Side-chain swaps in an antibody Fv against a bacterial DUF1653 protein

The surface this Fv covers on its target, a bacterial DUF1653 domain-containing protein, mixes charged and nonpolar side chains. It takes in two strands and the polar loop between them, a stretch near the N-terminus, and a helical segment.

Target sequence: MKRELPKANEVWRHFKNKLYLIVSIATHSETREPYVVYKALYDDYADYIRPLDMFMSETDKVKYPQAEQHWRFEKVADAAATDPYRHTDRR

Starting Fv: VH: QVQLQESGPGLVKPSQTLSLTCSFSGFSASATGYALGWIRQPSGKGLEWLAHIYHDDTKSYNPSLKSRLTISKDTSKNQVSLKITSVTAADTAVYFCAHKPTGISGYAYWGQGTLVTVSS VL: DIQMTQSTSSLSASVGDRVTITCRASQSILGYLNWYQQKPGKAVKLLIYYASDLQSGVPSRFSGSGSGTDYTLTISSLQQEDFATYFCQQSAVTPYTFGQGTKLEIK

Backbone model:
């Protein structure tokens, strides 16, 4: 299945139902591999990085058999383009 | 100067395991961020990436070969190896090893390739 | 998998010509695009990495450009030694994938 790569300012959902803001796609200076820089939209709003390959990978259903989401991360509909106001569980 | 030389069996029968070795030199095995990879080319066709292994043994494989691939590196012998299990005629190709240096996103140095034919 | 398409499989040109070779990705690859040259009997040679970075030892007549899904390799003044097959390759996500190649023939 074809999926577009994450872009800055998109919101994506982890298979554990947490939401993240995509900050950028950065290049690891030594390996030259791409990494996703993303920010938690909960708790302390921490920044994280993950290899693009792993970010785009399928959920490990062996380790997480109860997970319903097929992909480790899935894009949430672009609320900024259509509805900038949202009600979420993160208040 | 970086040098890579592939070594393989030439002829392999279907269902057997294909084993390839690449001897490398001319770069520091202690460097961080480099990778060694395997690419193949069937006669008159395009290039197909198979696998890579980074300096720290981090590995990735082409899923189209359905876990038939194993890549390994032995820096004490300056060798990188690839195994392909359960070969068929579709695995007939020239096999290249290649080096992706620290700081470069492409394979800068390639061996000359070794032909492997899968035939009964 | 990200598919790489080189729309032209074969191209003829004369020594001294300006030549462009195009490559299109099935989705944005964010500049993670490399160009290679393959000649019979010779090792494959990296020309351009990360869309536009010239590899050491490659003549300056080679250049790369593009972004998103569309990339080009340009040879500003074609030389006799430039007849070869040219491949693009994405390195954004594994499996890395190559275009099918563009064979450059010198008239």
């Amino acid at each position: 299945m074809k999926r577009e790569l994450p872009k800055a300012n998109e919101v994506w959902r982890h298979f554990k139902n947490k939401l993240y803001l995509i900050v950028s796609i950065a290049t690891h200076s030594e390996t030259r591999e791409p990494y996703v820089v993303y920010k938690a939209l909960y708790d302390d709003y921490a920044d994280y990085i993950r290899p693009l390959d792993m970010f785009m990978s399928e959920t490990d259903k062996v380790k997480y058999p109860q997970a319903e989401q097929h992909w480790r991360f899935e894009k949430v509909a672009d609320a900024a383009a259509t509805d900038p106001y949202r009600h979420t569980d993160r208040r | 100067q970086v040098q890579l030389q592939e070594s393989g069996p030439g002829l392999v029968k279907p269902s057997q395991t294909l084993s390839l070795t690449c001897s490398f030199s001319g770069f520091s095995a202690s460097a961080t961020g480099y990778a060694l990879g395997w690419i193949r080319q069937p006669s008159g066709k395009g290039l197909e990436w198979l696998a890579h292994i980074y300096h720290d043994d981090t590995k990735s494989y082409n899923p189209s070969l359905k876990s038939r691939l194993t890549i390994s590196k032995d820096t004490s012998k300056n060798q990188v190896s690839l195994k392909i299990t359960s070969v068929t005629a579709a695995d007939t190709a020239v096999y290249f090893c290649a080096h992706k240096p620290t700081g470069i996103s492409g394979y800068a140095y390639w061996g000359q390739g070794t032909l492997v034919t899968v035939s009964s | 998998d990200i598919q790489m398409t080189q729309s032209t499989s074969s191209l003829s040109a004369s020594v001294g010509d300006r030549v462009t070779i195009t490559c299109r990705a099935s989705q944005s690859i964010l500049g993670y695009l490399n160009w290679y040259q393959q000649k019979p009997g010779k090792a494959v040679k990296l020309l351009i990495y990360y869309a536009s970075d010239l590899q050491s030892g490659v003549p300056s007549r080679f250049s790369g450009s593009g972004s998103g899904t569309d990339y080009t390799l340009t040879i500003s003044s074609l030389q006799q030694e430039d007849f070869a097959t040219y491949f693009c390759q994405q390195s954004a996500v594994t499996p890395y994938t190559f275009g099918q190649g563009t064979k450059l023939e010198i008239k």

All structures and binding effects here are model predictions, so experiments could show something different. Binder residues carry H: or L: for the heavy or light chain, unprefixed residues are the target's, and numbering is sequential along each chain.

At the start, the heavy chain faces target E30 to E33, with H:Y54 and H:K100 converging on E33. On the light side, L:L30 rests against target L5 and I25, L:Y32 meets T27 and P34, and CDR-L3 covers L52 and D53. Each trial is made on the current lead, initially this design, and compared with it.

In the event of L:L30→S + L:T94→A, the first trial, predicted affinity decreases. The leucine covers target L5 and I25, while the threonine hydrogen-bonds to D53 through both backbone and side chain. The variant cannot be placed reliably on the target. Losing nonpolar bulk and losing the hydroxyl are both plausible costs, and this pair cannot separate them.

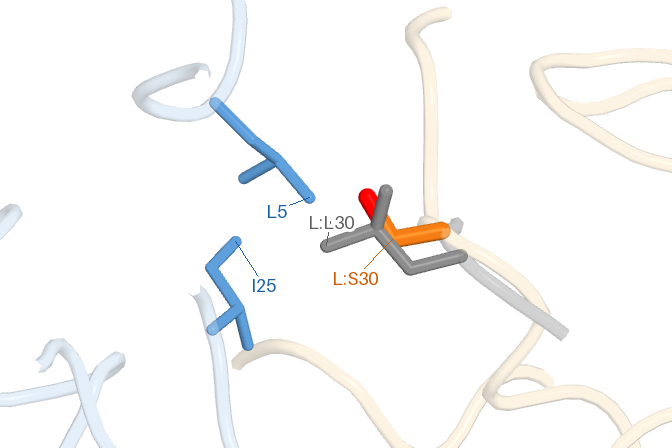
L:L30→S beside target L5 and I25, with the old side chain gray, the new one orange and target residues blue. These views use one predicted model apiece and draw its polar contacts as dashes; some don't hold up in repeat predictions, and the text doesn't count them.

Due to H:Y54→K + H:S105→T, the modelled interaction is badly undermined. In the current lead, H:Y54 of CDR-H2 lies against target T31 and E33 and hydrogen-bonds to the latter, while H:S105 of CDR-H3 touches R32. No dependable binding geometry emerges. Lysine might look attractive near a glutamate, but it has no ring to pack with, although either swap could be responsible.

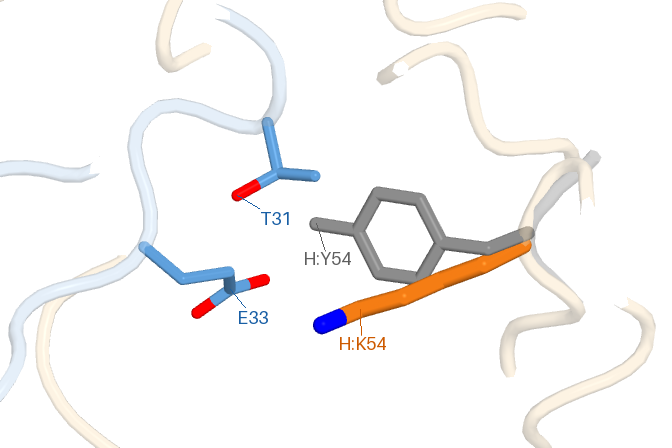
H:Y54→K laid onto the earlier design's pose, near target T31 and E33.

The L:A92→I variant's engagement with the target is predicted to intensify. Alanine at this CDR-L3 position only grazes target P34 and L52, whereas isoleucine packs against both and reaches L5, probably filling an underused hydrophobic patch. Elsewhere, H:G103, L:Q27 and L:Y32 gain hydrogen bonds to the backbone of T31, L5 and R32 respectively, while H:T32 lets go of E30, and H:Y54 and H:K100 let go of T31. This becomes the current lead.

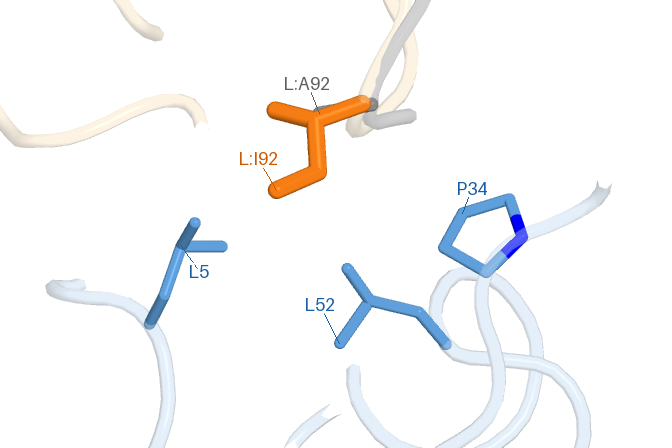
L:A92→I among target L5, P34 and L52.

Under H:K100→R, computed affinity goes down. Both side chains form a salt bridge from CDR-H3 to target E33, and the variant even adds a hydrogen bond from L:Y96 to target D53. The contacts do not explain the drop, and lysine stays.

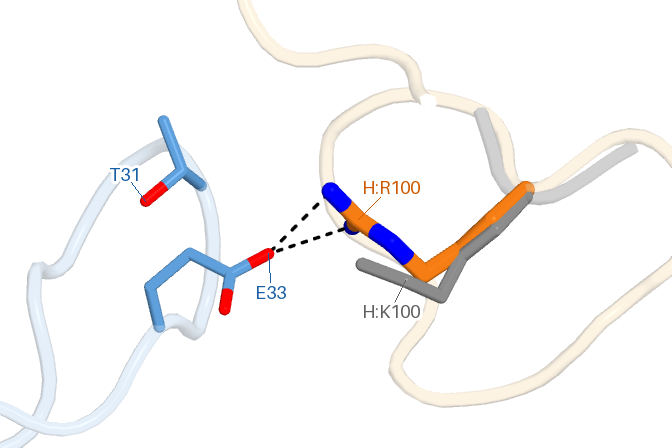
H:K100→R with target T31 and E33.

Binding after L:Q27→Y + L:Y32→L, both in CDR-L1, is predicted to be much weaker. The glutamine leans on target E4 and hydrogen-bonds to the L5 backbone, while L:Y32 bonds to T27 and the R32 backbone and sets its ring against P34. The variant has no trustworthy placement, so the damage cannot be traced to any one contact.

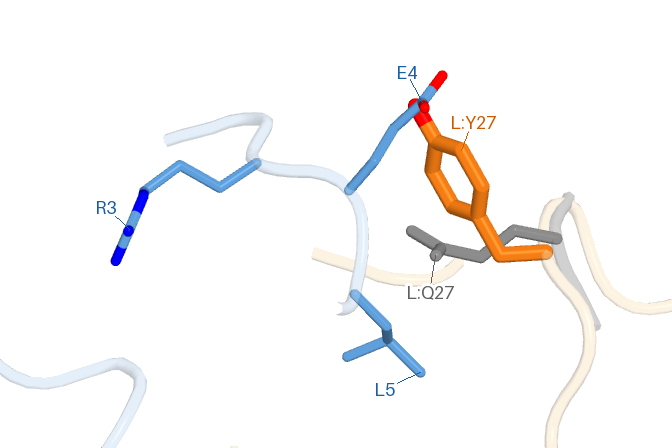
L:Q27→Y superposed on the earlier design's pose, beside target R3, E4 and L5.

In the event of H:G103→Y, expected affinity falls steeply. This CDR-H3 glycine makes a backbone-to-backbone hydrogen bond with target T31, and with tyrosine there is no convincing bound arrangement. Two main chains that close probably leave little room for a side chain.

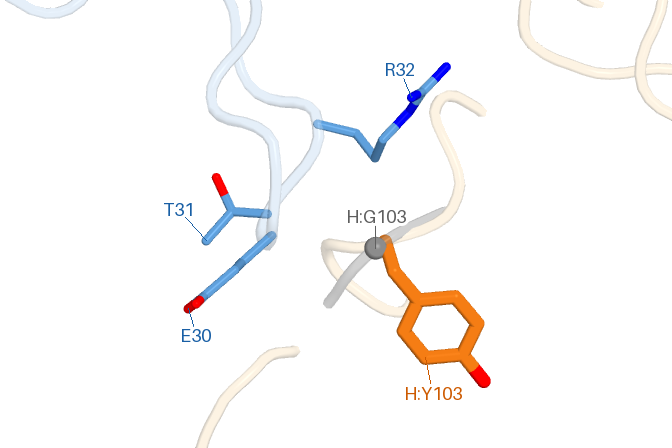
H:G103→Y next to target E30, T31 and R32.

Due to H:S60→G + L:V93→W, the predicted interaction is undermined. The CDR-H2 serine only brushes target D53, and glycine makes no lasting contact. Valine sits against L5 and M56, whereas tryptophan keeps M56 but trades L5 for R3, and L:Y32 loses its bond to the R32 backbone. The indole may be too large here, though added flexibility from the glycine could also count.

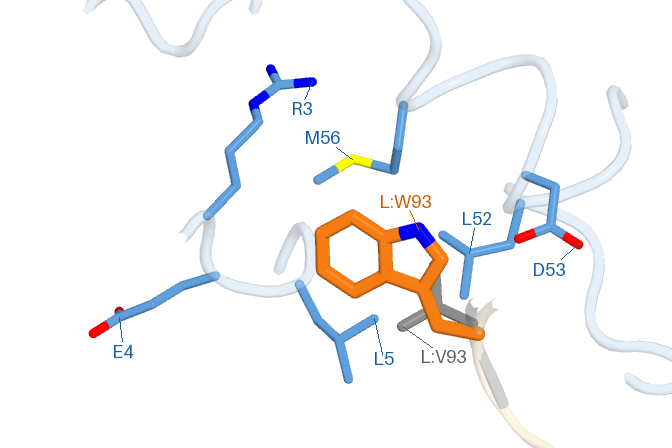
L:V93→W with target residues including R3, L5, L52 and M56.

The L:L30→Y + L:D53→N variant's modelled engagement remains about steady. Tyrosine keeps the contact with target I25 and adds L5. Over in CDR-L2, L:D53 forms a salt bridge with target R32, which the neutral asparagine hardly reaches. Extra packing may offset the lost charge pair, or neither may matter much. Neither swap is carried forward.

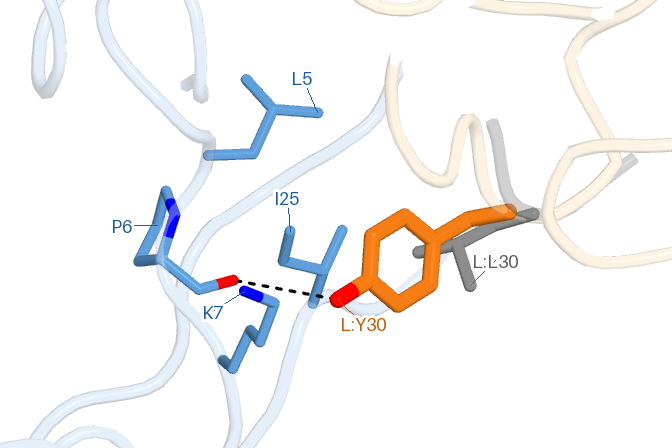
L:L30→Y near target L5, P6, K7 and I25.

Under H:G103→A, predicted affinity goes down sharply. One methyl group, added where the backbone pairs with target T31, leaves the complex without a reliable geometry. That suggests the position needs glycine itself, either for close approach or for backbone angles that other residues adopt poorly.

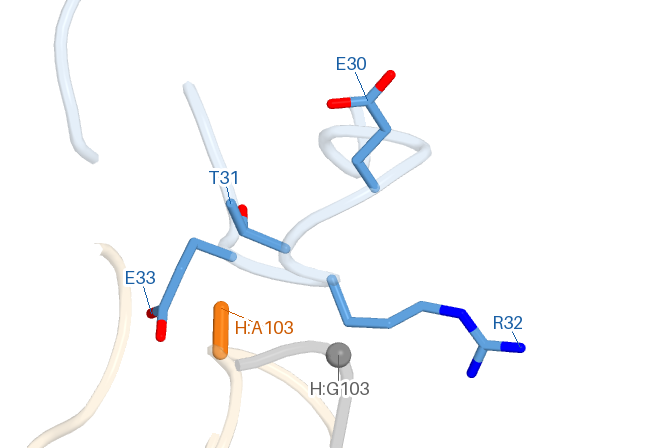
H:G103→A laid onto the earlier design's pose, alongside target E30 to E33.

Binding after H:Y54→S + H:K100→R is computed to be far weaker. This alters both heavy-chain partners of target E33, and the new contacts are uncertain. Since arginine alone costs less, shrinking the tyrosine to serine probably adds to the loss.

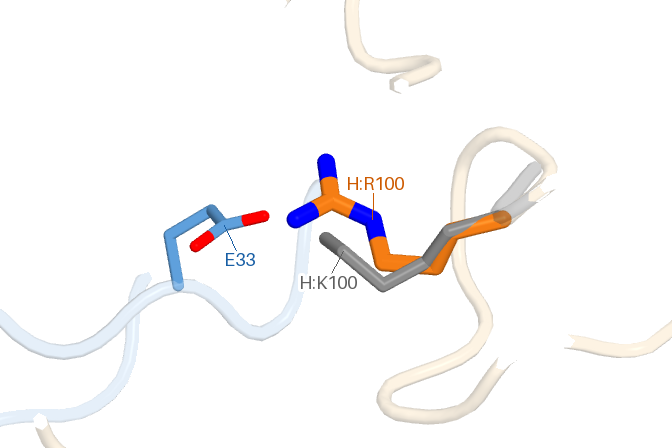
H:K100→R placed on the earlier design's pose, with target E33.

In the event of H:G103→Y + L:Y32→N, modelled affinity decreases greatly, and the Fv finds no well-defined position. The swaps remove the glycine beside target T31 and the ring against P34. H:G103→Y is already very damaging alone, so this trial says little about the asparagine.

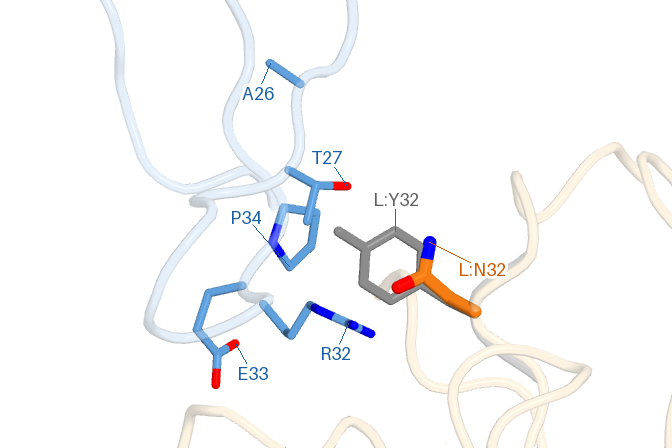
L:Y32→N overlaid on the earlier design's pose, near target T27, R32 and P34.

Due to L:L30→S, now on its own, the computed interaction is weakened. Leucine packs against target I25 in the current lead, while serine keeps no consistent contact. A short polar side chain seems a poor partner for that isoleucine.

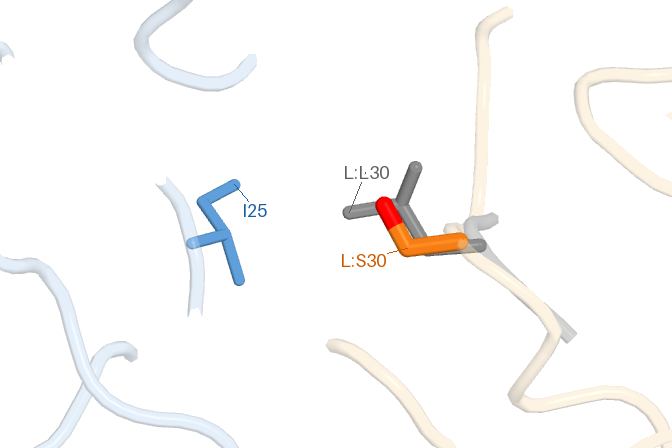
L:L30→S opposite target I25.

The L:I92→L + L:T94→V variant's engagement is expected to fade. Leucine reaches the same target L5, P34 and L52 as isoleucine. Valine keeps the packing and backbone hydrogen bond to target D53 but loses the side-chain bond. New contacts from L:Q27 to L5 and from L:Y96 to D53 do not rescue it. The missing hydroxyl is the visible suspect, though leucine's different shape may contribute.

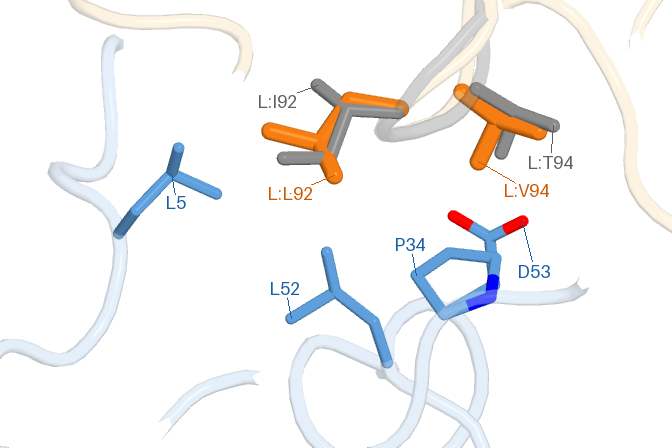
L:I92→L + L:T94→V with target L5, P34, L52 and D53.

Under H:Y54→S + H:T102→I, predicted affinity goes down a long way. The tyrosine packs and hydrogen-bonds at target E33, while the CDR-H3 threonine merely skims E30 and T31. Where the variant sits is unclear. Every trial replacing H:Y54 fares very badly, which points to the tyrosine, though none changes it alone.

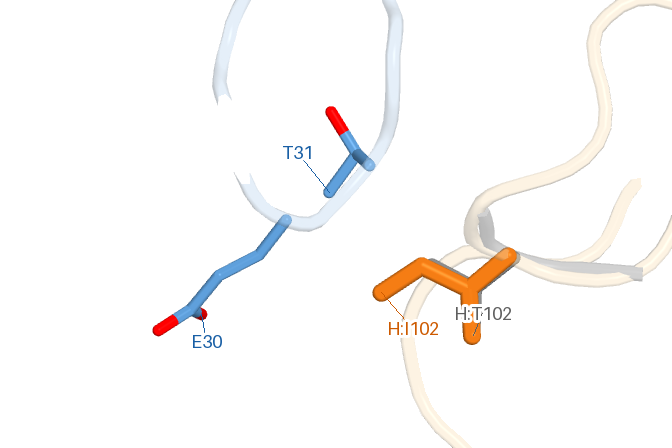
H:T102→I laid onto the earlier design's pose, beside target E30 and T31.

Binding after L:Y32→R is modelled as much weaker. Arginine still hydrogen-bonds to target T27, but the bond to the R32 backbone and the contact with P34 disappear, and L:I92 loses P34 too. Aromatic rings sit well against proline, and a flexible, charged chain is apparently no substitute.

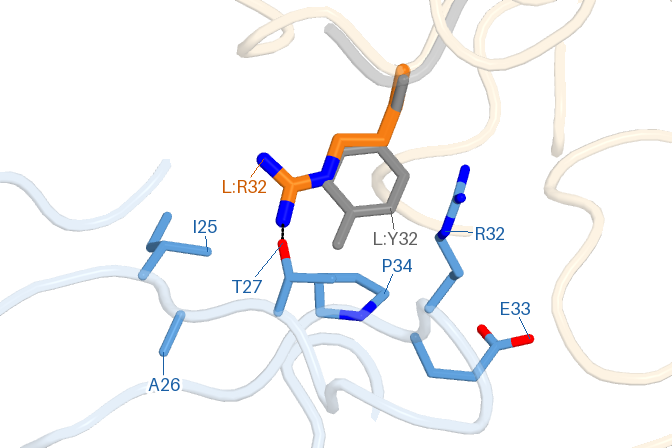
L:Y32→R among target residues including T27, R32 and P34.

In the event of H:S105→T + L:Y32→F, predicted affinity increases. Phenylalanine gives up the tyrosine's hydrogen bonds but packs against target T27, E33 and P34, and L:Y50 also settles against T27. The threonine makes glancing contact with R32, where serine has no stable partner. Neither swap can take sole credit, but the ring at L:32 appears to matter more than its hydroxyl. Both go into the current lead.

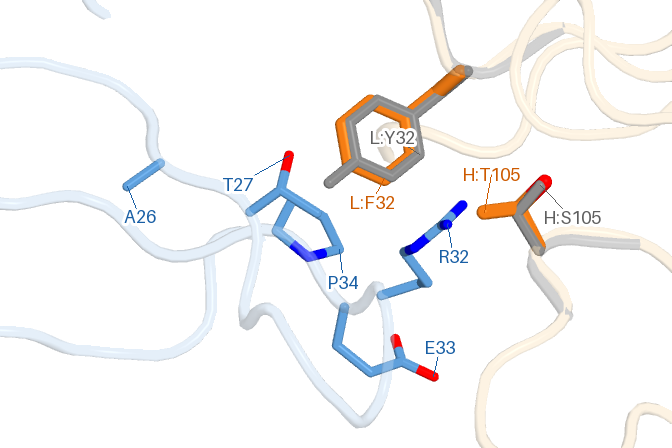
L:Y32→F + H:S105→T with target T27, R32, E33 and P34.

Due to H:T105→V, the computed interaction is undermined. Valine makes fuller contact with target R32 than threonine does, but L:Y50 loses its packing against T27. The two side chains are similar in size, so a hydroxyl may suit this spot beside an arginine better than a methyl. Threonine stays.

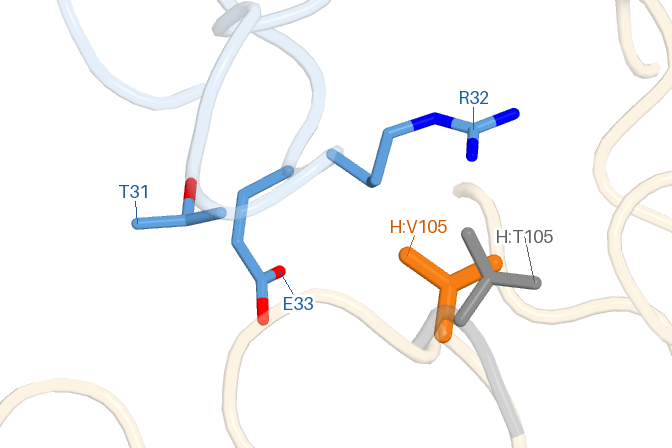
H:T105→V near target T31, R32 and E33.

The H:T102→R + L:V93→I variant's engagement is expected to intensify. Where threonine hardly reaches the target, arginine forms a salt bridge with E30 and lies against T31. Isoleucine keeps valine's contact with L5 and adds L52 and M56. Both the charge pair and the fuller hydrophobic packing plausibly help, and both swaps are kept.

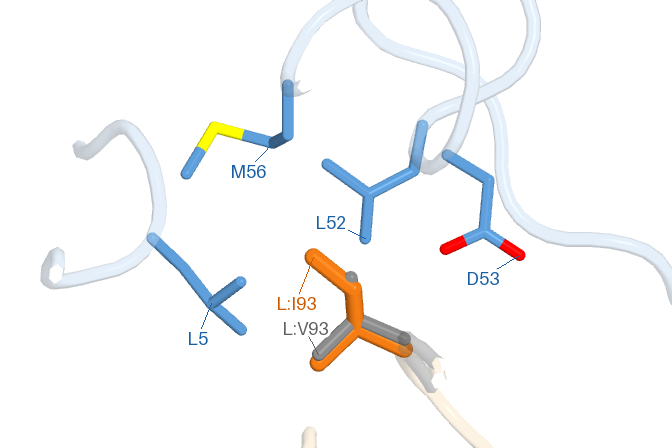
L:V93→I among target L5, L52, D53 and M56.

That variant is the best overall. It carries H:T102→R + H:S105→T + L:Y32→F + L:A92→I + L:V93→I, and is predicted to bind far better than the start, with a confidently modelled interface.

Final Fv: VH: QVQLQESGPGLVKPSQTLSLTCSFSGFSASATGYALGWIRQPSGKGLEWLAHIYHDDTKSYNPSLKSRLTISKDTSKNQVSLKITSVTAADTAVYFCAHKPRGITGYAYWGQGTLVTVSS VL: DIQMTQSTSSLSASVGDRVTITCRASQSILGFLNWYQQKPGKAVKLLIYYASDLQSGVPSRFSGSGSGTDYTLTISSLQQEDFATYFCQQSIITPYTFGQGTKLEIK

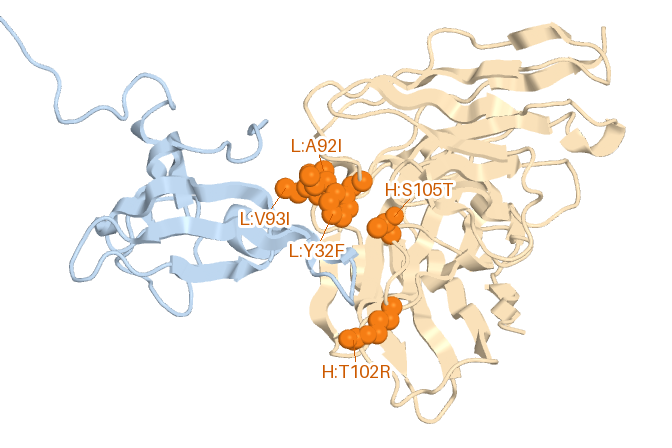
The whole final complex, with the target pale blue, the binder pale orange and side chains that differ from the start as orange spheres.

For this target, the predictions favor a light chain that covers the nonpolar surface. That means isoleucines at L:92 and L:93 over target L5, P34, L52 and M56, an aromatic ring at L:32 against T27 and P34, and a sizeable hydrophobic residue at L:30 against I25. Around these, the best design keeps L:T94 bonded to target D53, L:Q27 to the L5 backbone, and L:D53 paired with R32.

On the heavy chain they favor polar matching: tyrosine at H:54 and lysine at H:100 for target E33, arginine at H:102 for E30, glycine at H:103 against the T31 backbone, and threonine over valine at H:105. The clearest things to avoid are a side chain at H:103, arginine at L:32 or H:100, and serine at L:30. Replacing H:Y54, removing the L:T94 hydroxyl and putting tryptophan at L:93 also look costly, though that evidence comes only from paired swaps.